# Side-chain swaps in a nanobody against a DUF503 protein

The surface covered by the nanobody comprised strands, a loop and a neighbouring helix of a DUF503 domain-containing protein from Chloroflexota. All structures and binding outcomes described here were computed, and none came from an experiment.

Target sequence: MNVAVCALKFRLPENHSLKGKRQIVHSITGRLQNRFHVTAAEVEGQGLWQVCTIGIACVSNCGEHARETIEHAVAFVVEGYPDIEVLGVRMEVIPVD

Starting nanobody: QVQLQESGGGLVQPGGSLRLSCAASGDISSFLASGWYRQSPGKQRELVATILDDDYTYHVYSVKGRFTISRENAKNAWYLQMNSLKPEDTGVYYCHAGGRYRGGSWGQGTQVTVSS

The two are predicted to dock like this:
């Protein structure tokens, strides 16, 4: 069994409220979950208006497939939300015996 | 406040290579990530590649295997080596640096044109 994980950290420079950030985060995580077979949640910076870290995870019996799913999910976010400034993308595939 | 300046853009034939440079005017030790974006005519700006403060790199699918981001901390600079260039790589390339707690910084952009 393999687990692909990703931390996607970004800024929302046009966002000026915590409510606005929560709406954007909810949109991103909901769409990730609906379009890809992934778990997604905000994992850091919940009190910050303009900084967000979203954790994304995918389980598969094939590590390459799990990585590809996460890569497609990240591409969806960065292409679909042009107002974000990406601060970092880090991915790992973890074998779980 | 850090200022960023791109260089190395130009006109090149398909299959050619270019190396973009981003020079920062100040200490970049507070930045979490350094990166490159591009904007093609009539399209939205898109991420190309990013490099983290521990040298972890990420490249978008469309450039993976052709482009390589790198960094020289001693020079407060990072680079984008672009090989096997295609017409769809045409656009204005912007360097970007993102701080952990501060707003990010953008360069002015350098034009890359790939045409036969």
């Amino acid at each position: 069994m393999n687990v692909a994980v990703c931390a996607l950290k970004f800024r929302l420079p046009e966002n000026h409220s915590l409510k606005g950030k929560r709406q954007i985060v909810h949109s991103i995580t909901g769409r990730l979950q609906n379009r890809f077979h992934v778990t997604a949640a905000e994992v850091e910076g919940q009190g910050l208006w303009q900084v967000c870290t979203i954790g994304i995870a995918c389980v598969s019996n094939c590590g390459e497939h799990a990585r590809e799913t996460i890569e497609h999910a990240v591409a969806f976010v960065v292409e679909g939300y042009p107002d974000i400034e990406v601060l970092g993308v880090r991915m790992e595939v973890i074998p779980v015996d | 406040q850090v200022q960023l300046q791109e260089s190395g853009g130009g006109l090149v034939q398909p299959g050619g290579s270019l190396r973009l440079s981003c020079a920062a005017s100040g200490d970049i030790s507070s930045f979490l990530a350094s990166g490159w974006y591009r904007q093609s005519p009539g399209k939205q700006r898109e991420l190309v590649a990013t490099i983290l403060d521990d040298d972890y790199t990420y490249h978008v699918y469309s450039v993976k295997g052709r482009f390589t981001i790198s960094r020289e901390n001693a020079k407060n600079a990072w680079y984008l080596q672009m090989n096997s260039l295609k017409p769809e790589d045409t656009g204005v390339y912007y360097c970007h640096a993102g701080g952990r707690y501060r707003g990010g910084s953008w360069g002015q952009g350098t034009q890359v044109t790939v045409s036969s």

Numbering runs sequentially along each chain, not by an antibody scheme. At the outset, the nanobody's CDR1 lay against target Lys9 and Leu87, CDR2 against Val89 to Met91, and CDR3 against Glu85. Its framework reached target Glu71, Pro82 and Val86. Each step altered the template, meaning the best nanobody so far, and was compared with it.

## Step 1: Leu52 and Gly99 to isoleucine

With isoleucine in place of both Leu52 and Gly99, predicted affinity decreased sharply. Leu52 in CDR2 had rested against target Arg90, while Gly99 in CDR3 grazed target Leu87. The variant had no reliable pose, and neither swap could be blamed individually.

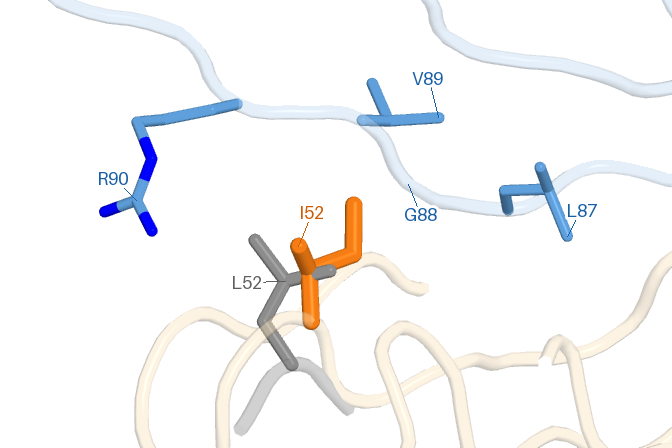
Isoleucine (orange) in place of Leu52 (gray), overlaid on the template's pose beside target Leu87 to Arg90 (blue). Only one of the repeated predictions is pictured each time, with dashes for its possible hydrogen bonds; the text follows the consensus of the predictions, so the two can differ.

## Step 2: Tyr58 to lysine, Gly98 to arginine

Lysine in place of Tyr58 and arginine in place of Gly98 made binding less likely, by the model. Tyr58 in CDR2 had covered target Val89 and Met91, and Gly98 in CDR3 had brushed target Leu87. No convincing pose emerged, perhaps because charged groups suited these nonpolar neighbours poorly.

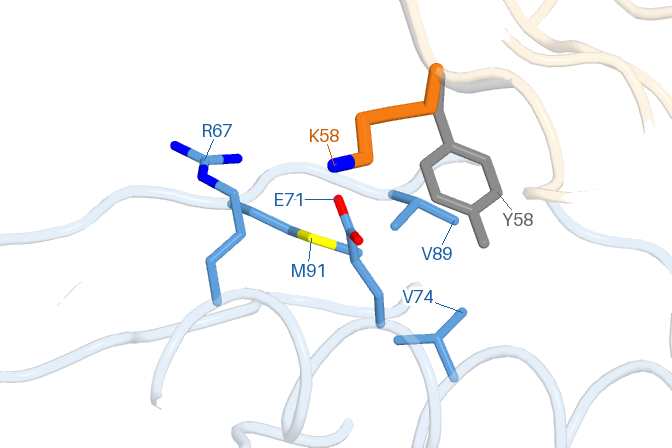
Lysine in place of Tyr58, overlaid on the template's pose near target Glu71, Val74, Val89 and Met91.

## Step 3: Leu52 to histidine, Gly104 to serine

Histidine in place of Leu52, with serine in place of Gly104, left predicted affinity about the same. Packing at position 52 moved from target Arg90 to Gly88. In CDR3, Ser104 hydrogen-bonded to target Glu85, which the glycine had only skimmed, and Tyr58 reached target Val74. These contacts brought no net gain, so the template stayed.

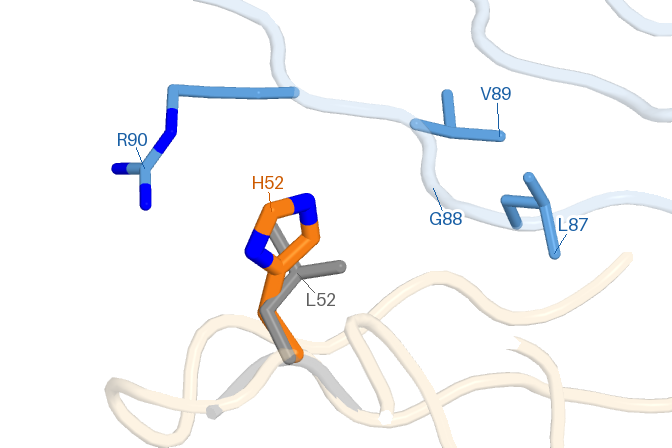
Histidine in place of Leu52, beside target Leu87 to Arg90.

## Step 4: Asp54 to asparagine

Asparagine in place of Asp54 left the nanobody far less likely to bind, by the model. The CDR2 aspartate had formed a salt bridge with target Arg90, and the variant had no dependable pose. Asparagine is similar in size but neutral, suggesting that the charge mattered in this template.

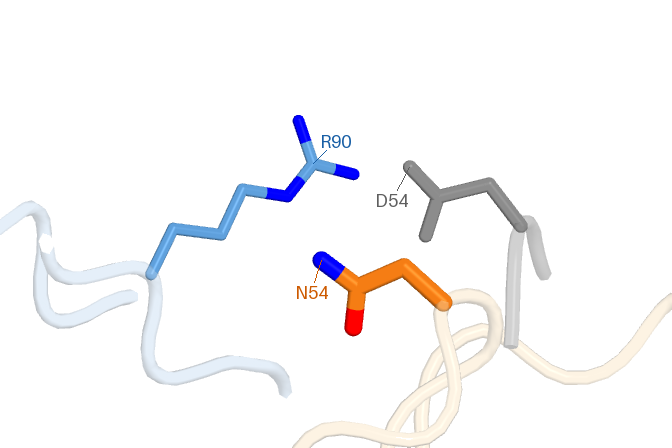
Asparagine in place of Asp54, with target Arg90.

## Step 5: Arg102 to alanine

Predicted affinity hardly moved with alanine in place of Arg102. Both residues made only glancing contact with target Arg11 from CDR3, so the long side chain appeared dispensable. Tyr58 again reached target Val74, but the swap was not adopted.

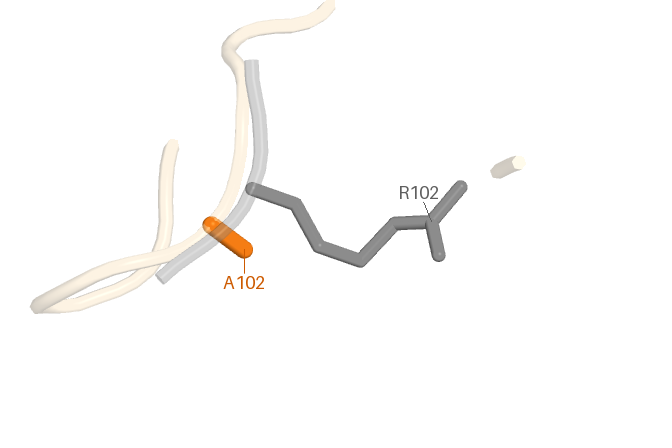
Alanine in place of Arg102, with no target residue near enough to draw.

## Step 6: Ala33 to phenylalanine, His96 to tyrosine

Phenylalanine in place of Ala33 and tyrosine in place of His96 decreased predicted affinity. Ala33 in CDR1 had sat against target Leu87, and His96 in CDR3 had both touched and hydrogen-bonded to target Glu85. Either larger side chain may have crowded the strand, although the uncertain pose left this unresolved.

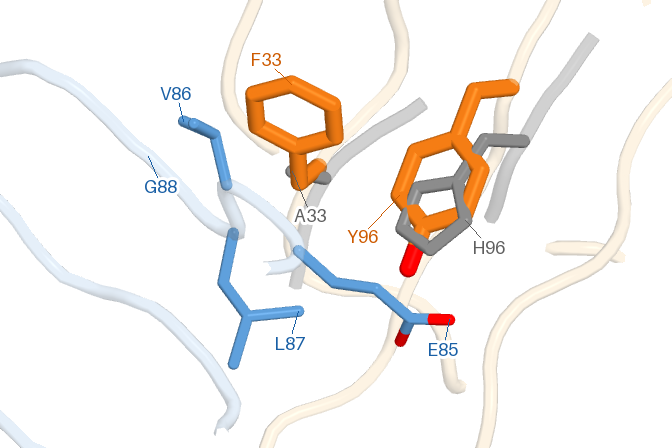
Phenylalanine in place of Ala33 and tyrosine in place of His96, along target Glu85 to Gly88.

## Step 7: Leu52 and Asp54 to valine

By the model, binding became much less likely with valine in place of both Leu52 and Asp54. Both original residues had engaged target Arg90, and no credible pose remained. Valine offers less reach than leucine and none of aspartate's charge, so either loss could have contributed.

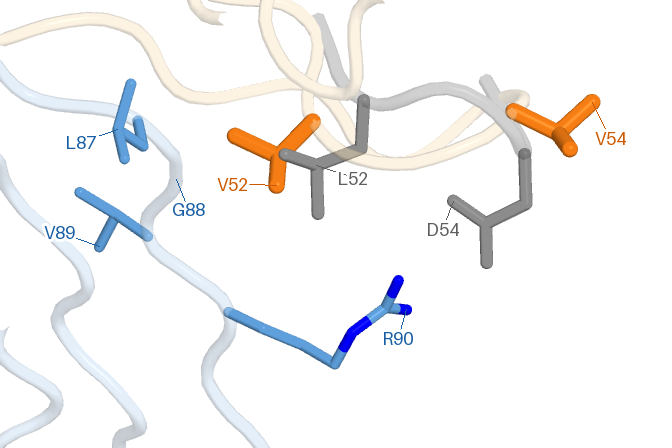
Valine in place of Leu52 and Asp54, overlaid on the template's pose beside target Leu87 to Arg90.

## Step 8: Leu32 to arginine

Arginine in place of Leu32 brought a decrease in predicted affinity. The CDR1 leucine had nestled against target Lys9 and Leu87, whereas the variant could not be placed reliably. A positive charge probably fitted badly between a lysine and a hydrophobic side chain.

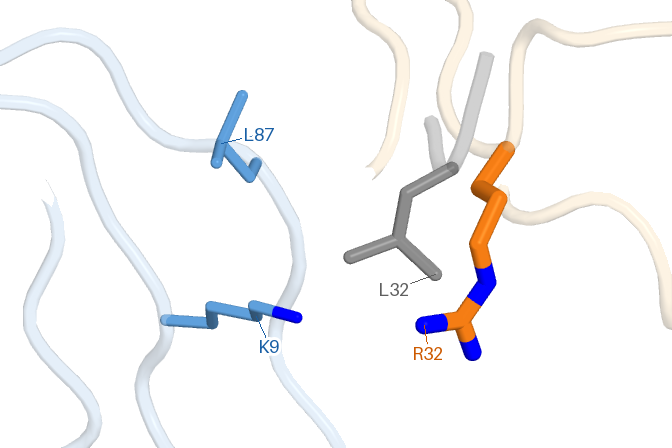
Arginine in place of Leu32, near target Lys9 and Leu87.

## Step 9: Tyr56 to glycine

With glycine in place of Tyr56, predicted affinity decreased steeply. This CDR2 tyrosine had lain against target Arg90 and hydrogen-bonded to the backbone of target Met91. Removing the side chain presumably cost both interactions, and the model settled on no clear pose.

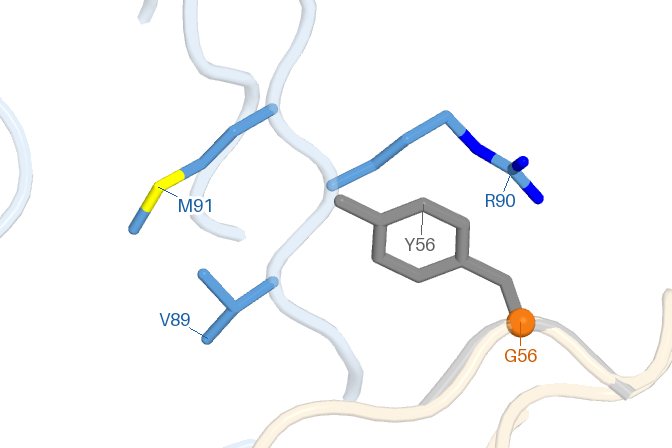
Glycine in place of Tyr56, overlaid on the template's pose beside target Val89 to Met91.

## Step 10: Tyr58 to methionine, Gly104 to proline

Methionine in place of Tyr58 and proline in place of Gly104 made binding far less likely, by the model. No trustworthy pose was found. The cause could have been loss of the ring over target Val89 and Met91, or a constrained backbone near target Arg11 and Glu85.

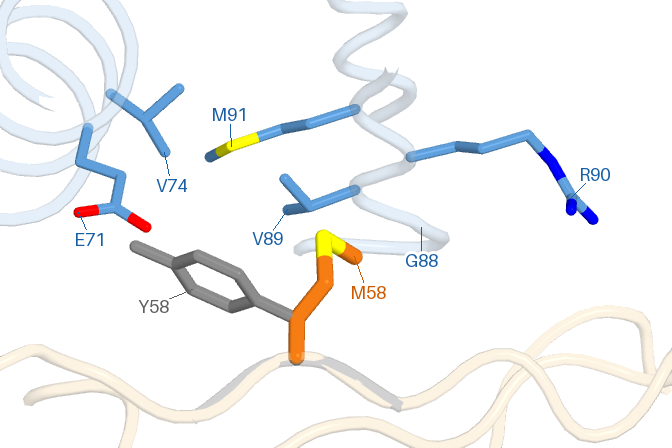
Methionine in place of Tyr58, overlaid on the template's pose near target Val74, Val89 and Met91.

## Step 11: Gly99 to phenylalanine, Arg102 to alanine

With phenylalanine in place of Gly99 and alanine in place of Arg102, predicted affinity increased greatly, and this variant became the template. Since Ala102 alone had changed little, Phe99 was probably responsible, by itself or in combination.

The local contacts did not explain the gain. Phe99 made no consistent contact where glycine had grazed target Leu87, and Ala102 still only brushed target Arg11. Elsewhere, the nanobody's Tyr58 reached target Val74, and its Tyr61 hydrogen-bonded to target His72.

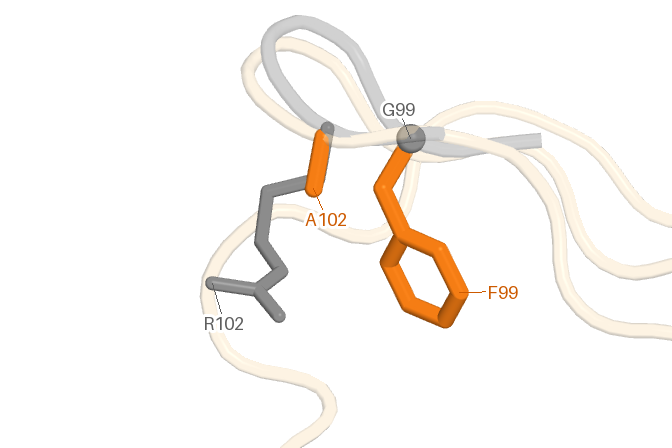
Phenylalanine in place of Gly99 and alanine in place of Arg102, with no target residue near enough to draw.

## Step 12: Tyr56 to leucine, Gly98 to phenylalanine

Leucine in place of Tyr56, together with phenylalanine in place of Gly98, caused a large decrease in predicted affinity and left no reliable pose. Tyr56 had spanned target Val89 to Met91, and leucine could not reproduce its hydrogen bond. Added bulk at position 98, near target Leu87, may also have interfered.

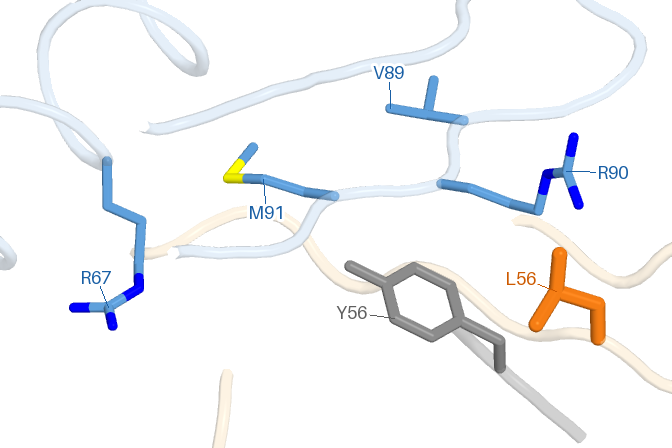
Leucine in place of Tyr56, with target Arg67 and Val89 to Met91.

## Step 13: Tyr56 to phenylalanine

The nanobody was much less likely to bind, by the model, with phenylalanine in place of Tyr56. Although only a hydroxyl was removed, the pose became uncertain. A purely nonpolar ring thus seemed insufficient where tyrosine had hydrogen-bonded to the backbone of target Met91.

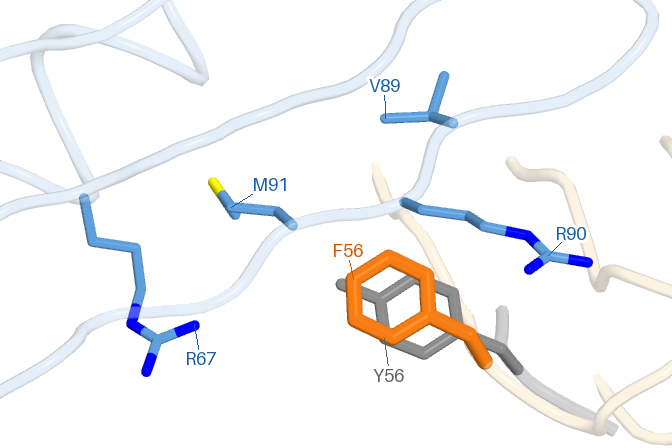
Phenylalanine in place of Tyr56, with target Arg67 and Val89 to Met91.

## Step 14: Gly103 to proline

Proline in place of Gly103 increased predicted affinity and was carried into the template. The glycine had skimmed target Arg11, and proline also lightly touched target Glu85. Leu52 gained contact with target Gly88, while Tyr56 lost its packing against target Met91. Such small shifts hinted that the benefit came from stiffening CDR3.

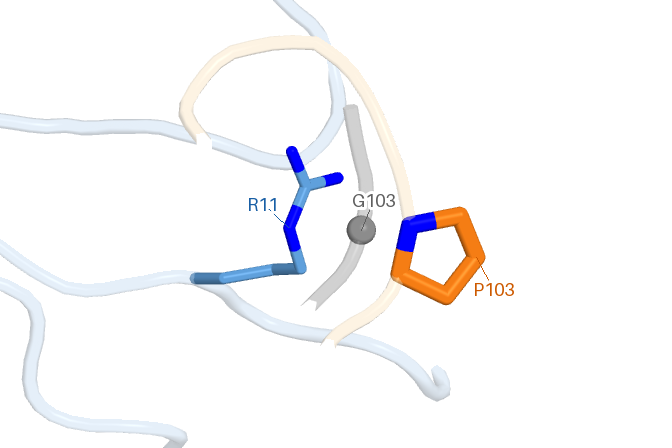
Proline in place of Gly103, near target Arg11.

## Step 15: His96 to aspartate

Predicted affinity decreased drastically with aspartate in place of His96. The histidine had hydrogen-bonded to target Glu85, and the variant lacked a convincing pose. Aspartate probably both removed that bond and set two negative charges against each other.

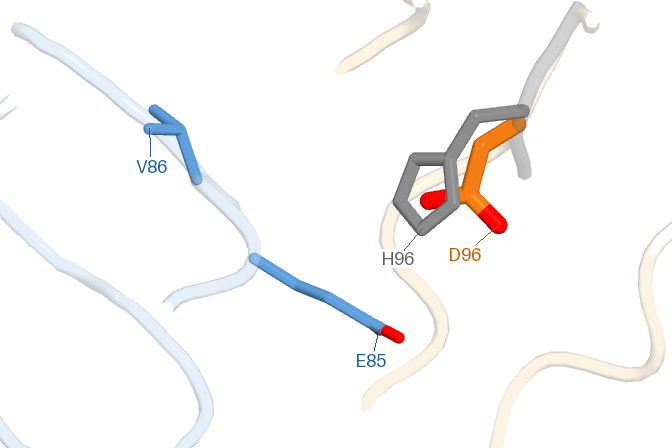
Aspartate in place of His96, beside target Glu85 and Val86.

## Step 16: Tyr58 to tryptophan

Tryptophan in place of Tyr58 made the nanobody less likely to bind, by the model. The larger ring kept target Val74 and Val89 and added Met91, but may have shifted the interface. The nanobody's Thr50 lost contact with target Val86, and its Lys64 approached the similarly charged target Arg67. Relief of another like-charge pairing, between its Arg100 and target Lys9, apparently did not compensate.

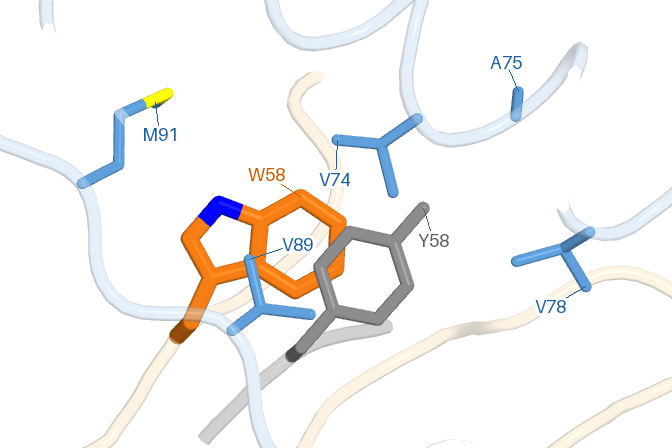
Tryptophan in place of Tyr58, among target Val74, Ala75, Val78, Val89 and Met91.

## Step 17: Asp54 to glutamine, Tyr56 to tryptophan

With glutamine in place of Asp54 and tryptophan in place of Tyr56, predicted affinity held roughly steady, and the template was retained. The salt bridge to target Arg90 disappeared, as did the hydrogen bond to target Met91. Thr50 also lost target Val86, and Phe99 lost a backbone hydrogen bond to target Arg11. Trp56 lay against target Arg90 and Glu92, where its broad ring may have offset these losses.

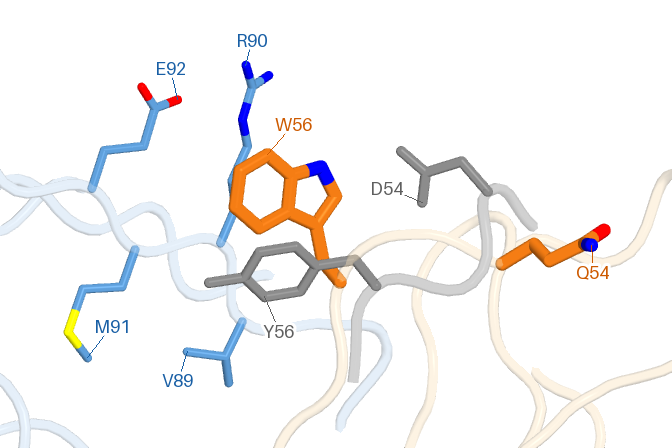
Glutamine in place of Asp54 and tryptophan in place of Tyr56, beside target Val89 to Glu92.

## The resulting design

The best design came from step 14 and carried Phe99, Ala102 and Pro103. By the model, it was far more likely to bind than the starting nanobody, although its interface was predicted with only moderate confidence.

Final nanobody: QVQLQESGGGLVQPGGSLRLSCAASGDISSFLASGWYRQSPGKQRELVATILDDDYTYHVYSVKGRFTISRENAKNAWYLQMNSLKPEDTGVYYCHAGFRYAPGSWGQGTQVTVSS

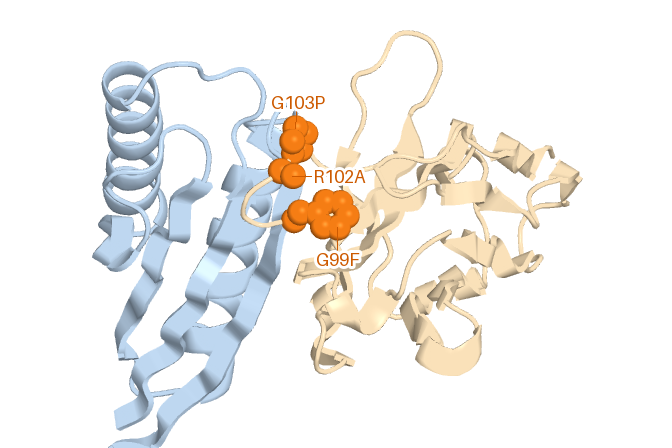
The final complex, with the target in pale blue, the nanobody in pale orange and the changed side chains as orange spheres.

## What the target wanted from a binder

The predictions favoured a binder that followed the target strand from Glu85 to Met91. Along it, they preferred histidine at binder position 96 to hydrogen-bond with Glu85, and nonpolar Leu32 and Ala33 against Leu87. Tyr58 suited the hydrophobic patch at target Val74 and Val89 better than the larger tryptophan. Around target Arg90, the model favoured Leu52, an acidic residue at 54 and a hydrogen-bonding tyrosine at 56, although glutamine at 54 with tryptophan at 56 served about equally well.

The framework's Tyr37 and Leu47 met target Val86, its Gln44 met Pro82, and its Lys64 paired with Glu71, but none was varied. In CDR3, the predictions favoured phenylalanine at 99 and proline at 103, possibly for shaping a loop whose backbone hydrogen-bonded to target Arg11 and Glu85. They argued against arginine at binder position 32, aspartate at 96, and lone swaps that removed the charge at 54 or left position 56 without a polar group.